# Reading a predicted interface on a MobA-like NTP transferase

The target is a MobA-like NTP transferase domain-containing protein, and the binder is a small protein of three helices. Every structure here, and every effect on binding, is computed by a structure prediction model that judges the modelled interface; nothing has been measured.

Target sequence: MKAIILAAGLGSRLGSLGKNTPKGMITVFGKTLLERQIEIFQNCGINDITIVTGHNSNSINFPNVNYIKNNNYATTNMNESLFCAREKFDDSILISYSDIIYEQKIIEQLLQSKFDFSIGIRLNWKESYENRLQHPLSEAENVIIENQKIIYLRKNLLTCTQDQKIGEFLGLMKLTKKGSNELLNKYLELKQNHTKTFHSSESLEKAYLTDMLQEMIDSGSTLNPVILNHLWFEIDTTEDLKRAEKSLKI

Starting binder sequence: SLIEAMELFLQHATFLQHARQRLQEKIEEFRKNPSEDSRRRVRNAMRPFRLSQRDFEVQLDDLEDALDGDGGDDGDDDGRRRRRRRR

Predicted starting complex, target first:
Amino acid sequence: MKAIILAAGLGSRLGSLGKNTPKGMITVFGKTLLERQIEIFQNCGINDITIVTGHNSNSINFPNVNYIKNNNYATTNMNESLFCAREKFDDSILISYSDIIYEQKIIEQLLQSKFDFSIGIRLNWKESYENRLQHPLSEAENVIIENQKIIYLRKNLLTCTQDQKIGEFLGLMKLTKKGSNELLNKYLELKQNHTKTFHSSESLEKAYLTDMLQEMIDSGSTLNPVILNHLWFEIDTTEDLKRAEKSLKI
Amino acid sequence: SLIEAMELFLQHATFLQHARQRLQEKIEEFRKNPSEDSRRRVRNAMRPFRLSQRDFEVQLDDLEDALDGDGGDDGDDDGRRRRRRRR
Repeated sequence: MKAIILAAGLGSRLGSLGKNTPKGMITVFGKTLLERQIEIFQNCGINDITIVTGHNSNSINFPNVNYIKNNNYATTNMNESLFCAREKFDDSILISYSDIIYEQKIIEQLLQSKFDFSIGIRLNWKESYENRLQHPLSEAENVIIENQKIIYLRKNLLTCTQDQKIGEFLGLMKLTKKGSNELLNKYLELKQNHTKTFHSSESLEKAYLTDMLQEMIDSGSTLNPVILNHLWFEIDTTEDLKRAEKSLKI
Repeated sequence: SLIEAMELFLQHATFLQHARQRLQEKIEEFRKNPSEDSRRRVRNAMRPFRLSQRDFEVQLDDLEDALDGDGGDDGDDDGRRRRRRRR
């Protein structure tokens, strides 16, 4: 199994703490978010770790990690960053956002899933937004779940039927070798043939991972939610940092 | 707040526009090459369109409430669950 961490984003919303710093280099109790993820992955037996970098990539320099730069980080989004590491899609893959912090049990639970597309989600996601004044619900990446399958993904989902639930995508997913090959093959086809809008995004180049995952659903792939209930935080604002420090105490 | 309601409205208006465009594209693909696969792709595009239409109507109602000064409790509750009050 290989791991890919998406670290090409800008840290502009963290005030003086995160100004022009890659979000993954923000520290909690003396360790960066990236360092914490690398340690968790290694503890789980994942040693082939790749970080996809963008802005200020020279500030990221951990030992025993592969680096791939998205040279188009200023004009592209998470999906393009993921496929900068397309050479790693020859195995099962763990994919993680860089601006999140979580307990090791989150990864242990995700790794127990045997589905080709295992998507880390939580169902009680609204509670985490009640006190996030600087990170509105419009930024939440949501999923609709029906019959133990994800049927739709988009930011800020508001409604569902009685047989459906709305959850939040946690920026964590695991693919089998078969799943990683399916995802890569679809992306390569899209790069050759796709024009105009791409699901919720104005273009393929601007797509979120949720847009790419929606494309896989539309193509006939099954996406399975993995309900993750252990501590997990997204670090985007100074409020988020304070909340994580209060809860994690590590 | 009024600005947040406007931003959410614009976000959902964009979602609806994209869902309509994809549905139109899949209908055109079916017209050119009718098949079980192209029919399935039209049906798959209909679900996002129906969902985006419902969510858009929720956000339109929320924007109207914010403009009318409904003064709603925008503190503790998720505003997207608030029902629009009639005048």

## Where the starting design sits

In the modelled complex, helix 1 of the binder runs along two target loops. His12 hydrogen-bonds to target Asn156 and packs on Leu158, Phe15 packs on Arg154 and Ser200, and His18 and Arg22 reach the stretch from Thr197 to Ser201.

Helix 2 crosses the target's strands. Its Leu51 lies on target Ile144, Tyr152 and Leu157. Asp55 forms a salt bridge with Arg154 and hydrogen-bonds to Thr159 and to the backbone of Leu158 and Thr159. Val58 and Gln59 rest on Leu158, while Arg40 and Asn44 hydrogen-bond to the backbone of Asp218.

Helix 3 contributes Arg80, which packs on target Trp125 and Leu158 and hydrogen-bonds to the backbone of Leu157. This design is the first running best.

## Helices 1 and 2 around Arg154 and Leu158

How is predicted binding affected by Q11L together with V58I?

It isn't, really: the variant is expected to bind about as well as the running best, which stays as it was. Binder residue 11, on helix 1, has only marginal contact with target Ser138 and Asn156 with either side chain. On helix 2, isoleucine packs on Leu158 just as valine did, probably because both are nonpolar and similar in size. The pose shifts a little, and Arg54 loses its hydrogen bond to Thr159.

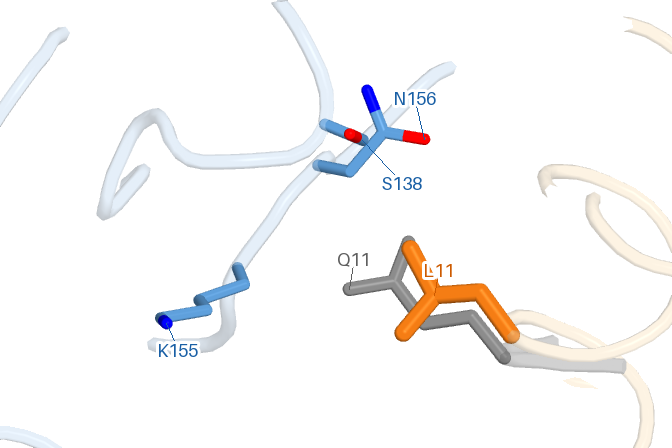
Close-up of Q11L near target Ser138, Lys155 and Asn156, with the old side chain in gray, the new one in orange and the target's residues in blue. Dashes in these pictures mark polar contacts in a single prediction; the description keeps to bonds found in a majority of the models.

Please excuse the basic question, but what do F15N and D55K do to affinity for the target?

They reduce it, by a large margin in the prediction, and the running best is kept. Phe15 had packed on target Arg154 and Ser200, and Asp55 had held Arg154 and the Leu158–Thr159 backbone. The model no longer places either residue with confidence. Lysine probably suits position 55 badly because its positive charge would face that of Arg154, but the pair cannot show how much each substitution costs.

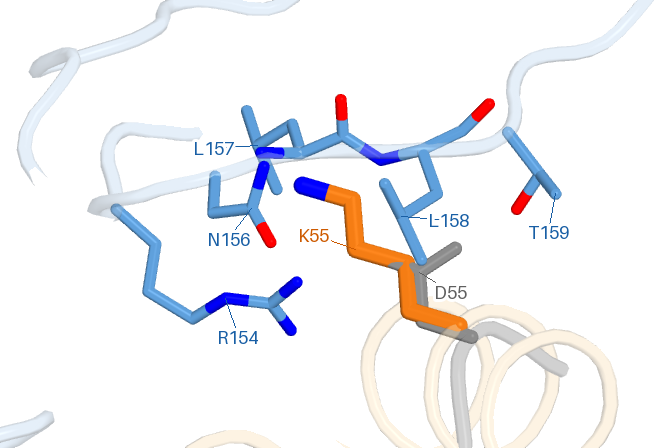
Close-up of D55K, laid onto the earlier design's pose, with target Arg154, Asn156, Leu157, Leu158 and Thr159.

Consider D55K with R80K. Does the pair raise, lower or preserve binding to the target?

It lowers it, again steeply by prediction, so the running best does not change. R80K keeps a positive charge on helix 3, where Arg80 had packed on target Trp125 and Leu158. D55K reverses the charge that had paired with Arg154, and that reversal may matter more. No dependable placement results for either lysine.

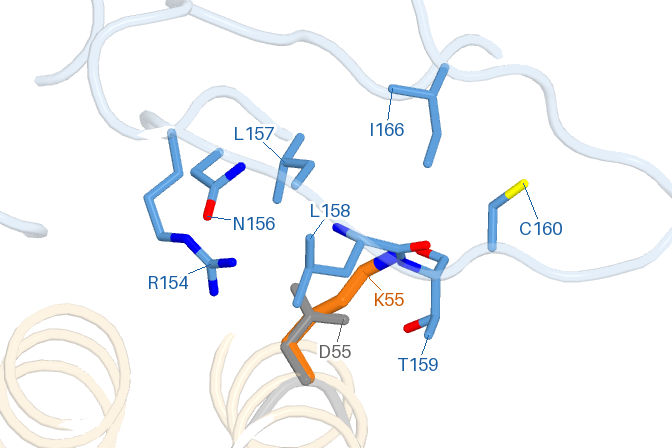
Close-up of D55K, laid onto the earlier design's pose, with target Arg154, Leu158, Thr159 and neighboring residues.

If the binder carried F15Q and V58N, would its binding to the target get stronger?

No, it is predicted to weaken greatly, and the running best stands. Phe15 had covered target Arg154 and Ser200, and Val58 had packed on Leu158. Both replacements are polar, and they probably make poorer packing surfaces than the nonpolar side chains they displace. The interface is not modelled confidently, and the two effects cannot be separated.

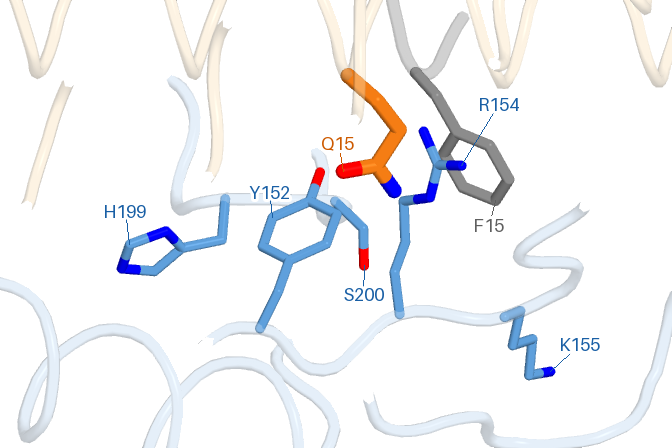
Close-up of F15Q with target Tyr152, Arg154, Lys155, His199 and Ser200.

## Helix 3, and helix 2 beside the Leu158 loop

How is predicted binding affected by Q21A together with R80Q?

Hardly at all: the computed result is about level, and the running best remains. Gln21, on helix 1, had only grazed target Thr197, and alanine there touches nothing steadily. Arg80 gives up its packing on Trp125 and Leu158 and its hydrogen bond to the Leu157 backbone, and the glutamine replaces none of this. As the pose shifts without a predicted penalty, the Arg80 contacts may contribute little.

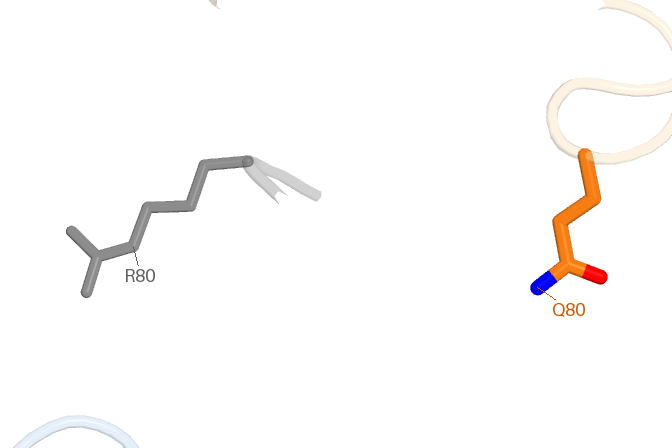
Close-up of R80Q, with the old binder laid onto the new pose and no target residue close enough to be drawn.

What does Q59D, on its own, do to affinity for the target?

It reduces it, and the predicted drop is large; the running best is retained. Gln59 sits on helix 2 and packs on target Leu158. Aspartate is shorter and negatively charged, which probably suits a nonpolar leucine poorly. With no other change present, the loss belongs to this substitution, although the model offers no trustworthy pose to show how it arises.

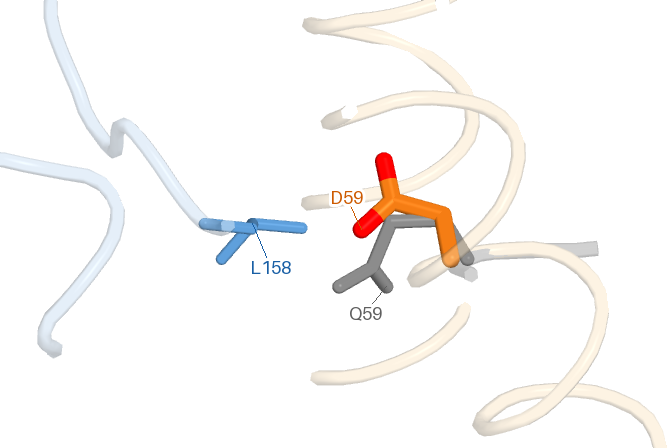
Close-up of Q59D, laid onto the earlier design's pose, with target Leu158.

Consider D55F. Does it raise, lower or preserve binding to the target?

It lowers it, far below the running best in the prediction, so the earlier design stays. Phenylalanine is large and nonpolar, and it can neither form the salt bridge with target Arg154 nor make side-chain hydrogen bonds to Thr159 and the nearby backbone. Losing that charge and polarity is the likely reason. Here residue 55 is tested alone, and its replacement is not placed with confidence.

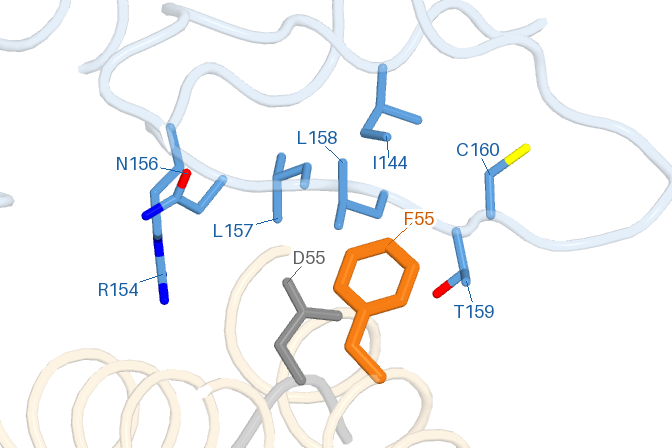
Close-up of D55F with target Ile144, Arg154, Leu157, Leu158, Thr159 and neighboring residues.

If the binder carried R40H and R80I, would its binding to the target get stronger?

No, it is expected to stay about the same, and the running best is unchanged. Arg40, near the start of helix 2, loses its hydrogen bond to the backbone of target Asp218, and Arg80 again loses its contacts on helix 3. Neither new side chain finds a steady partner. The pose moves and Arg54 lets go of Thr159, yet the contacts do not explain why so many losses cost so little.

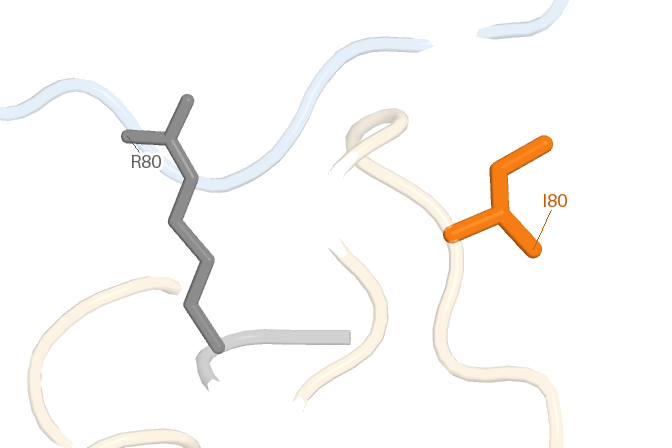
Close-up of R80I, with the old binder laid onto the new pose and no target residue close enough to be drawn.

## Helix 2 over the strands

How is predicted binding affected by R22Q together with L51E?

Negatively, and strongly so in the model; the running best holds. Arg22 had packed on target His199 from helix 1, while Leu51 had covered Ile144, Tyr152 and Leu157 from the middle of helix 2. Glutamate would bring a negative charge to that largely nonpolar patch, a plausible reason for the fall. R22Q came along with it, so its share is unknown, and neither residue has a reliable modelled position.

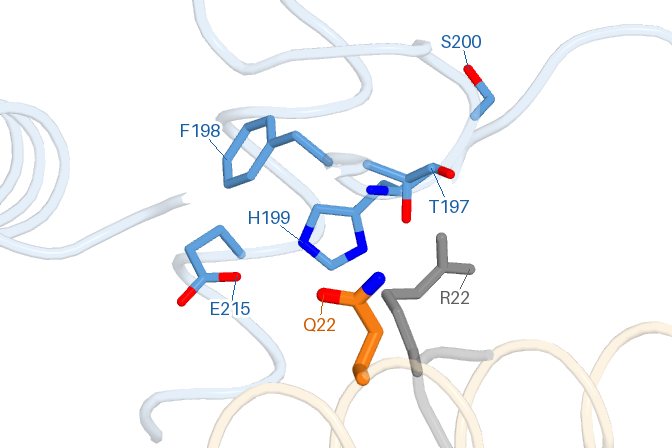
Close-up of R22Q with target Thr197, Phe198, His199, Ser200 and Glu215.

What does L51Y, made alone, do to affinity for the target?

It raises it, plainly though not dramatically in the prediction, and the L51Y design becomes the running best. Tyr51 still packs on target Ile144 and Tyr152, gives up Leu157 and adds a hydrogen bond to Gln164. Tyrosine probably suits this spot because it joins an aromatic ring to a polar group.

The pose also shifts. Asn44 now packs on Asp218 and Arg47 hydrogen-bonds to the Ile151 backbone, while His12, Phe15 and His18 lose contacts with Asn156, Ser200 and Thr197 respectively.

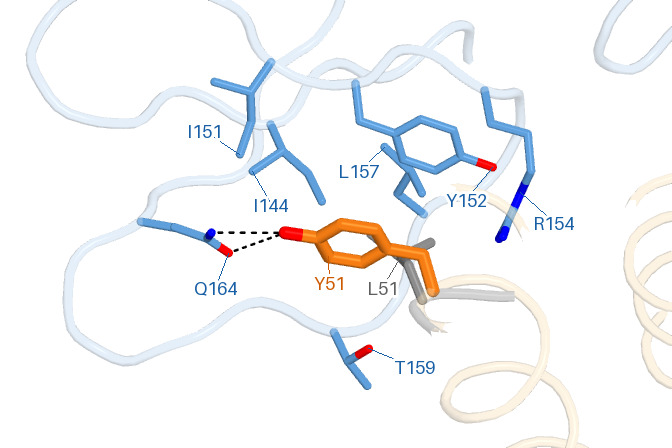
Close-up of L51Y with target Ile144, Tyr152, Leu157, Gln164 and neighboring residues.

Consider D55T, now built on the L51Y design. Does it raise, lower or preserve binding to the target?

It lowers it, with a large predicted loss, and the L51Y design stays in place. Threonine is polar and can hydrogen-bond, but it has no negative charge to pair with target Arg154. That missing charge is the likely problem, since lysine and phenylalanine lack it too. Once more the model settles on no convincing placement.

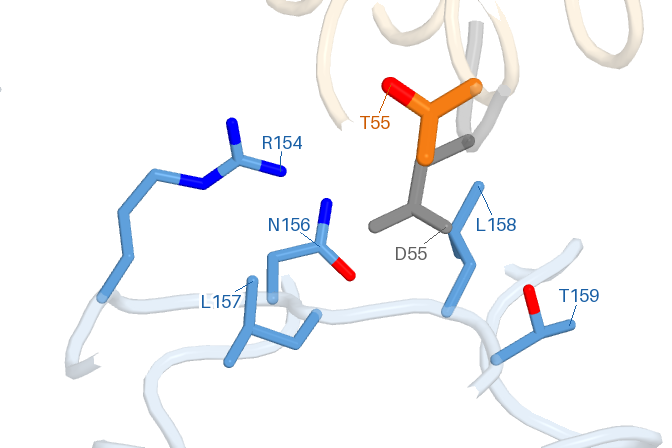
Close-up of D55T with target Arg154, Asn156, Leu157, Leu158 and Thr159.

If the binder carried R50G and G79Q, would its binding to the target get stronger?

No, it would weaken severely according to the model, and the running best is kept. Neither Arg50 on helix 2 nor Gly79 on helix 3 had a steady target contact to lose. The contacts therefore leave this result unexplained, and the pair does not reveal which substitution is responsible.

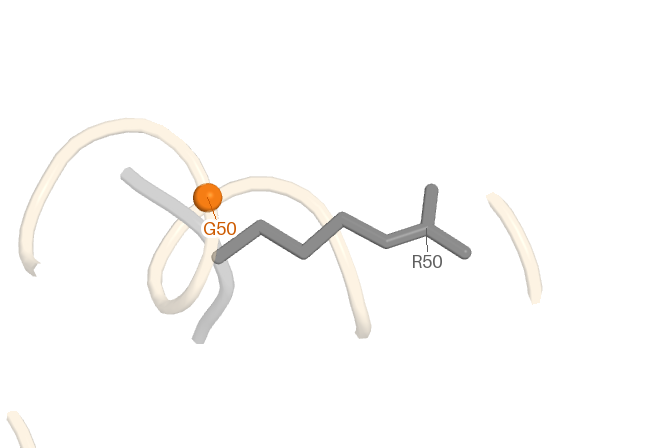
Close-up of R50G, with no target residue close enough to be drawn.

How is predicted binding affected by R54Q together with Q59M?

Negatively, by a plain margin, so the L51Y design continues as the running best. Locally little seems wrong: Gln54 packs on target Thr159, which Arg54 had only brushed, and Met59 still packs on Leu158. Elsewhere the pose shifts. Phe15 and His18 regain Ser200 and Thr197, and Glu25 forms a salt bridge with Lys196, but Gln11 and His12 lose their hold on Asn156. That loss of polar contact may outweigh the gains.

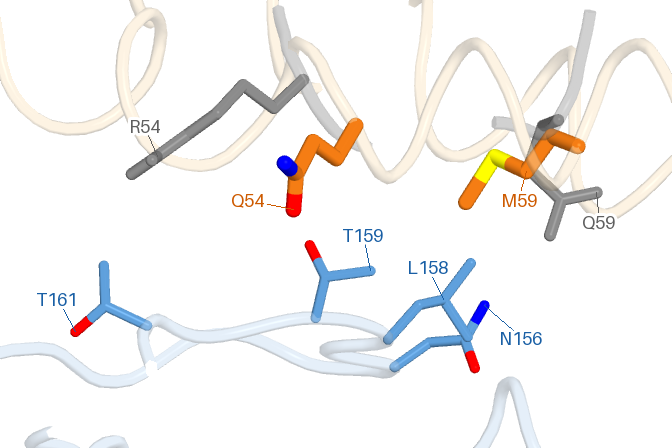
Close-up of R54Q and Q59M with target Asn156, Leu158, Thr159 and Thr161.

## From Asn156 to the helix at Asp218

What do H12Q and P48Q do to affinity for the target?

They raise it, a clear predicted gain, and both substitutions are carried forward in the new running best. Gln12 keeps the hydrogen bonds His12 had made to target Arg154 and the Asn156 backbone, but not its packing on Asn156 and Leu158. Gln48 still packs on Tyr152, and also reaches Gln214 and hydrogen-bonds to Asp218.

That polar reach probably helps, though the pair was not split. Nearby, Arg40 gains the Ser219 backbone and Gly220, Arg41 comes close to the like-charged Lys186, and Asn44 and Arg47 each lose a backbone hydrogen bond.

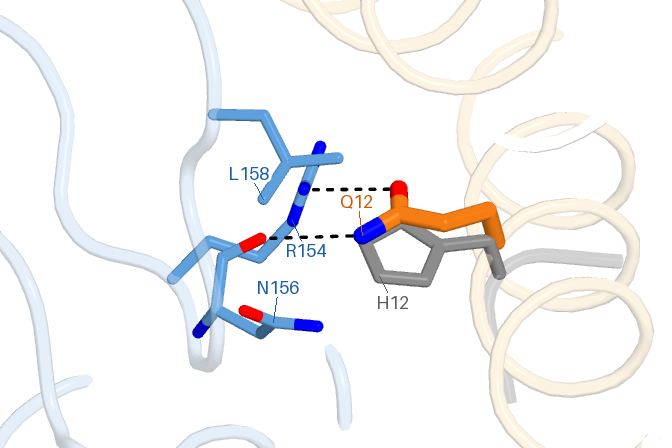
Close-up of H12Q with target Arg154, Asn156 and Leu158.

Consider R41M with Q48P. Does the pair raise, lower or preserve binding to the target?

It lowers it, plainly in the prediction, and the running best keeps Arg41 and Gln48. Arg41 had made a salt bridge with target Glu215 and a hydrogen bond to Ser219, despite the nearby Lys186; Met41 merely skims Asp218. Pro48 retains Tyr152 but loses Gln214 and Asp218. Fewer polar and charged partners is the likely reason, with the blame shared between two substitutions.

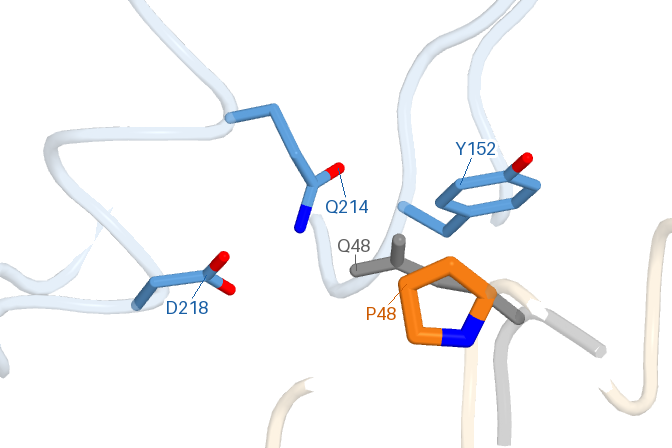
Close-up of Q48P with target Tyr152, Gln214 and Asp218.

## The Thr197–Ser201 loop and helix 3

If the binder carried H18F and D76A, would its binding to the target get stronger?

Yes, it is predicted to get plainly stronger, and this variant becomes the running best. His18 had only slight contact with target Ser200, whereas Phe18 packs on Thr197, Ser200 and Ser201. A larger nonpolar ring probably covers this loop better. Residue 76 lies in a binder loop and has no steady target contact before or after, so H18F is the likelier source, though the two were not tested apart.

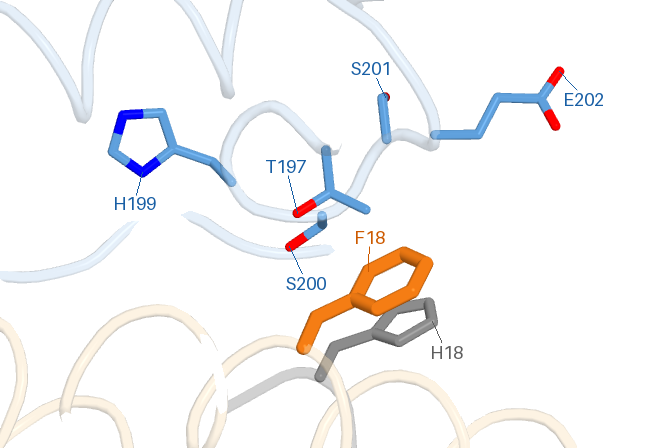
Close-up of H18F with target Thr197, His199, Ser200, Ser201 and Glu202.

How is predicted binding affected by R83L together with R86I?

It isn't, really: the computed outcome is about even, and the running best stays as it was. Both residues sit toward the end of helix 3, and neither the arginines nor their nonpolar replacements hold a steady contact with the target. An unchanged result fits that absence.

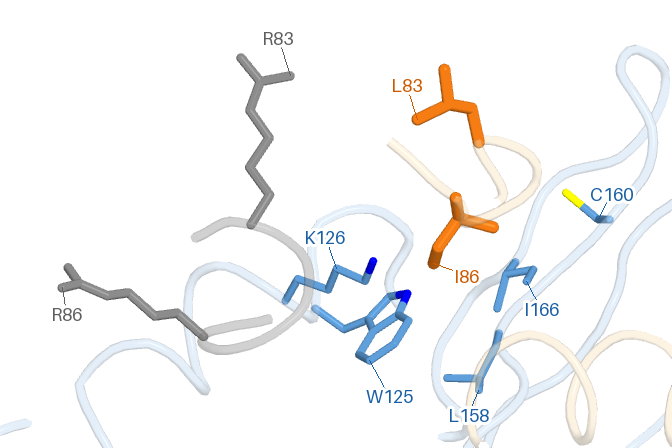
Close-up of R83L and R86I, with the old binder laid onto the new pose and target Trp125, Lys126, Leu158, Cys160 and Ile166.

The best design overall is therefore the one carrying L51Y, H12Q, P48Q, H18F and D76A, predicted to bind far better than the starting design.

Final binder sequence: SLIEAMELFLQQATFLQFARQRLQEKIEEFRKNPSEDSRRRVRNAMRQFRYSQRDFEVQLDDLEDALDGDGGDDGADDGRRRRRRRR

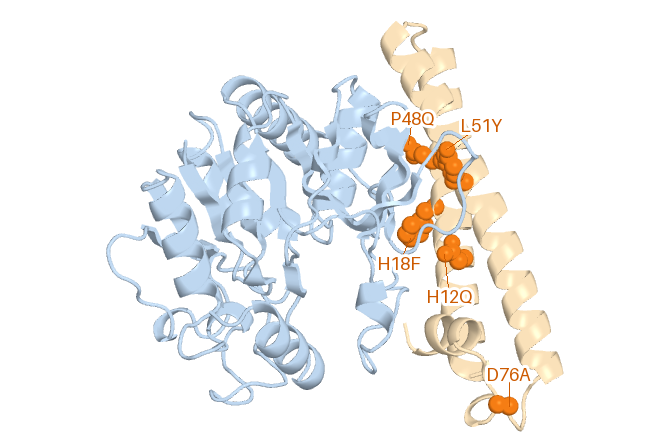
The whole final complex, with the target in pale blue, the binder in pale orange and the side chains that differ from the start as orange spheres.

## What this target wants from a binder

The predictions favor a binder that works through helices 1 and 2. Position 55 is the clearest case: keep aspartate, which pairs with target Arg154 and hydrogen-bonds around Leu158 and Thr159. Lysine, phenylalanine and threonine all fare far worse there, the last two when tested alone.

At position 51, tyrosine is favored over leucine above Ile144 and Tyr152, and glutamate is best avoided, though it was tried only alongside R22Q. Position 59, over Leu158, should not be aspartate. Methionine keeps that contact, but its own effect is unsettled.

Positions 15 and 58 appear to want nonpolar side chains. Polar replacements did badly, but always in company, while isoleucine at 58 seems tolerable. Phenylalanine at 18 looks useful against the Thr197–Ser201 loop.

Near Asp218, glutamine at 48 and arginine at 41 offer polar and charged contacts, and glutamine at 12 keeps the hydrogen bonds to Arg154 and Asn156. These preferences also rest on paired substitutions.

Helix 3 seems more forgiving at positions 80, 83 and 86, where losing arginine can cost little. Lack of contact is no guarantee of safety, however: R50G with G79Q is predicted to be very damaging, for reasons the contacts do not show.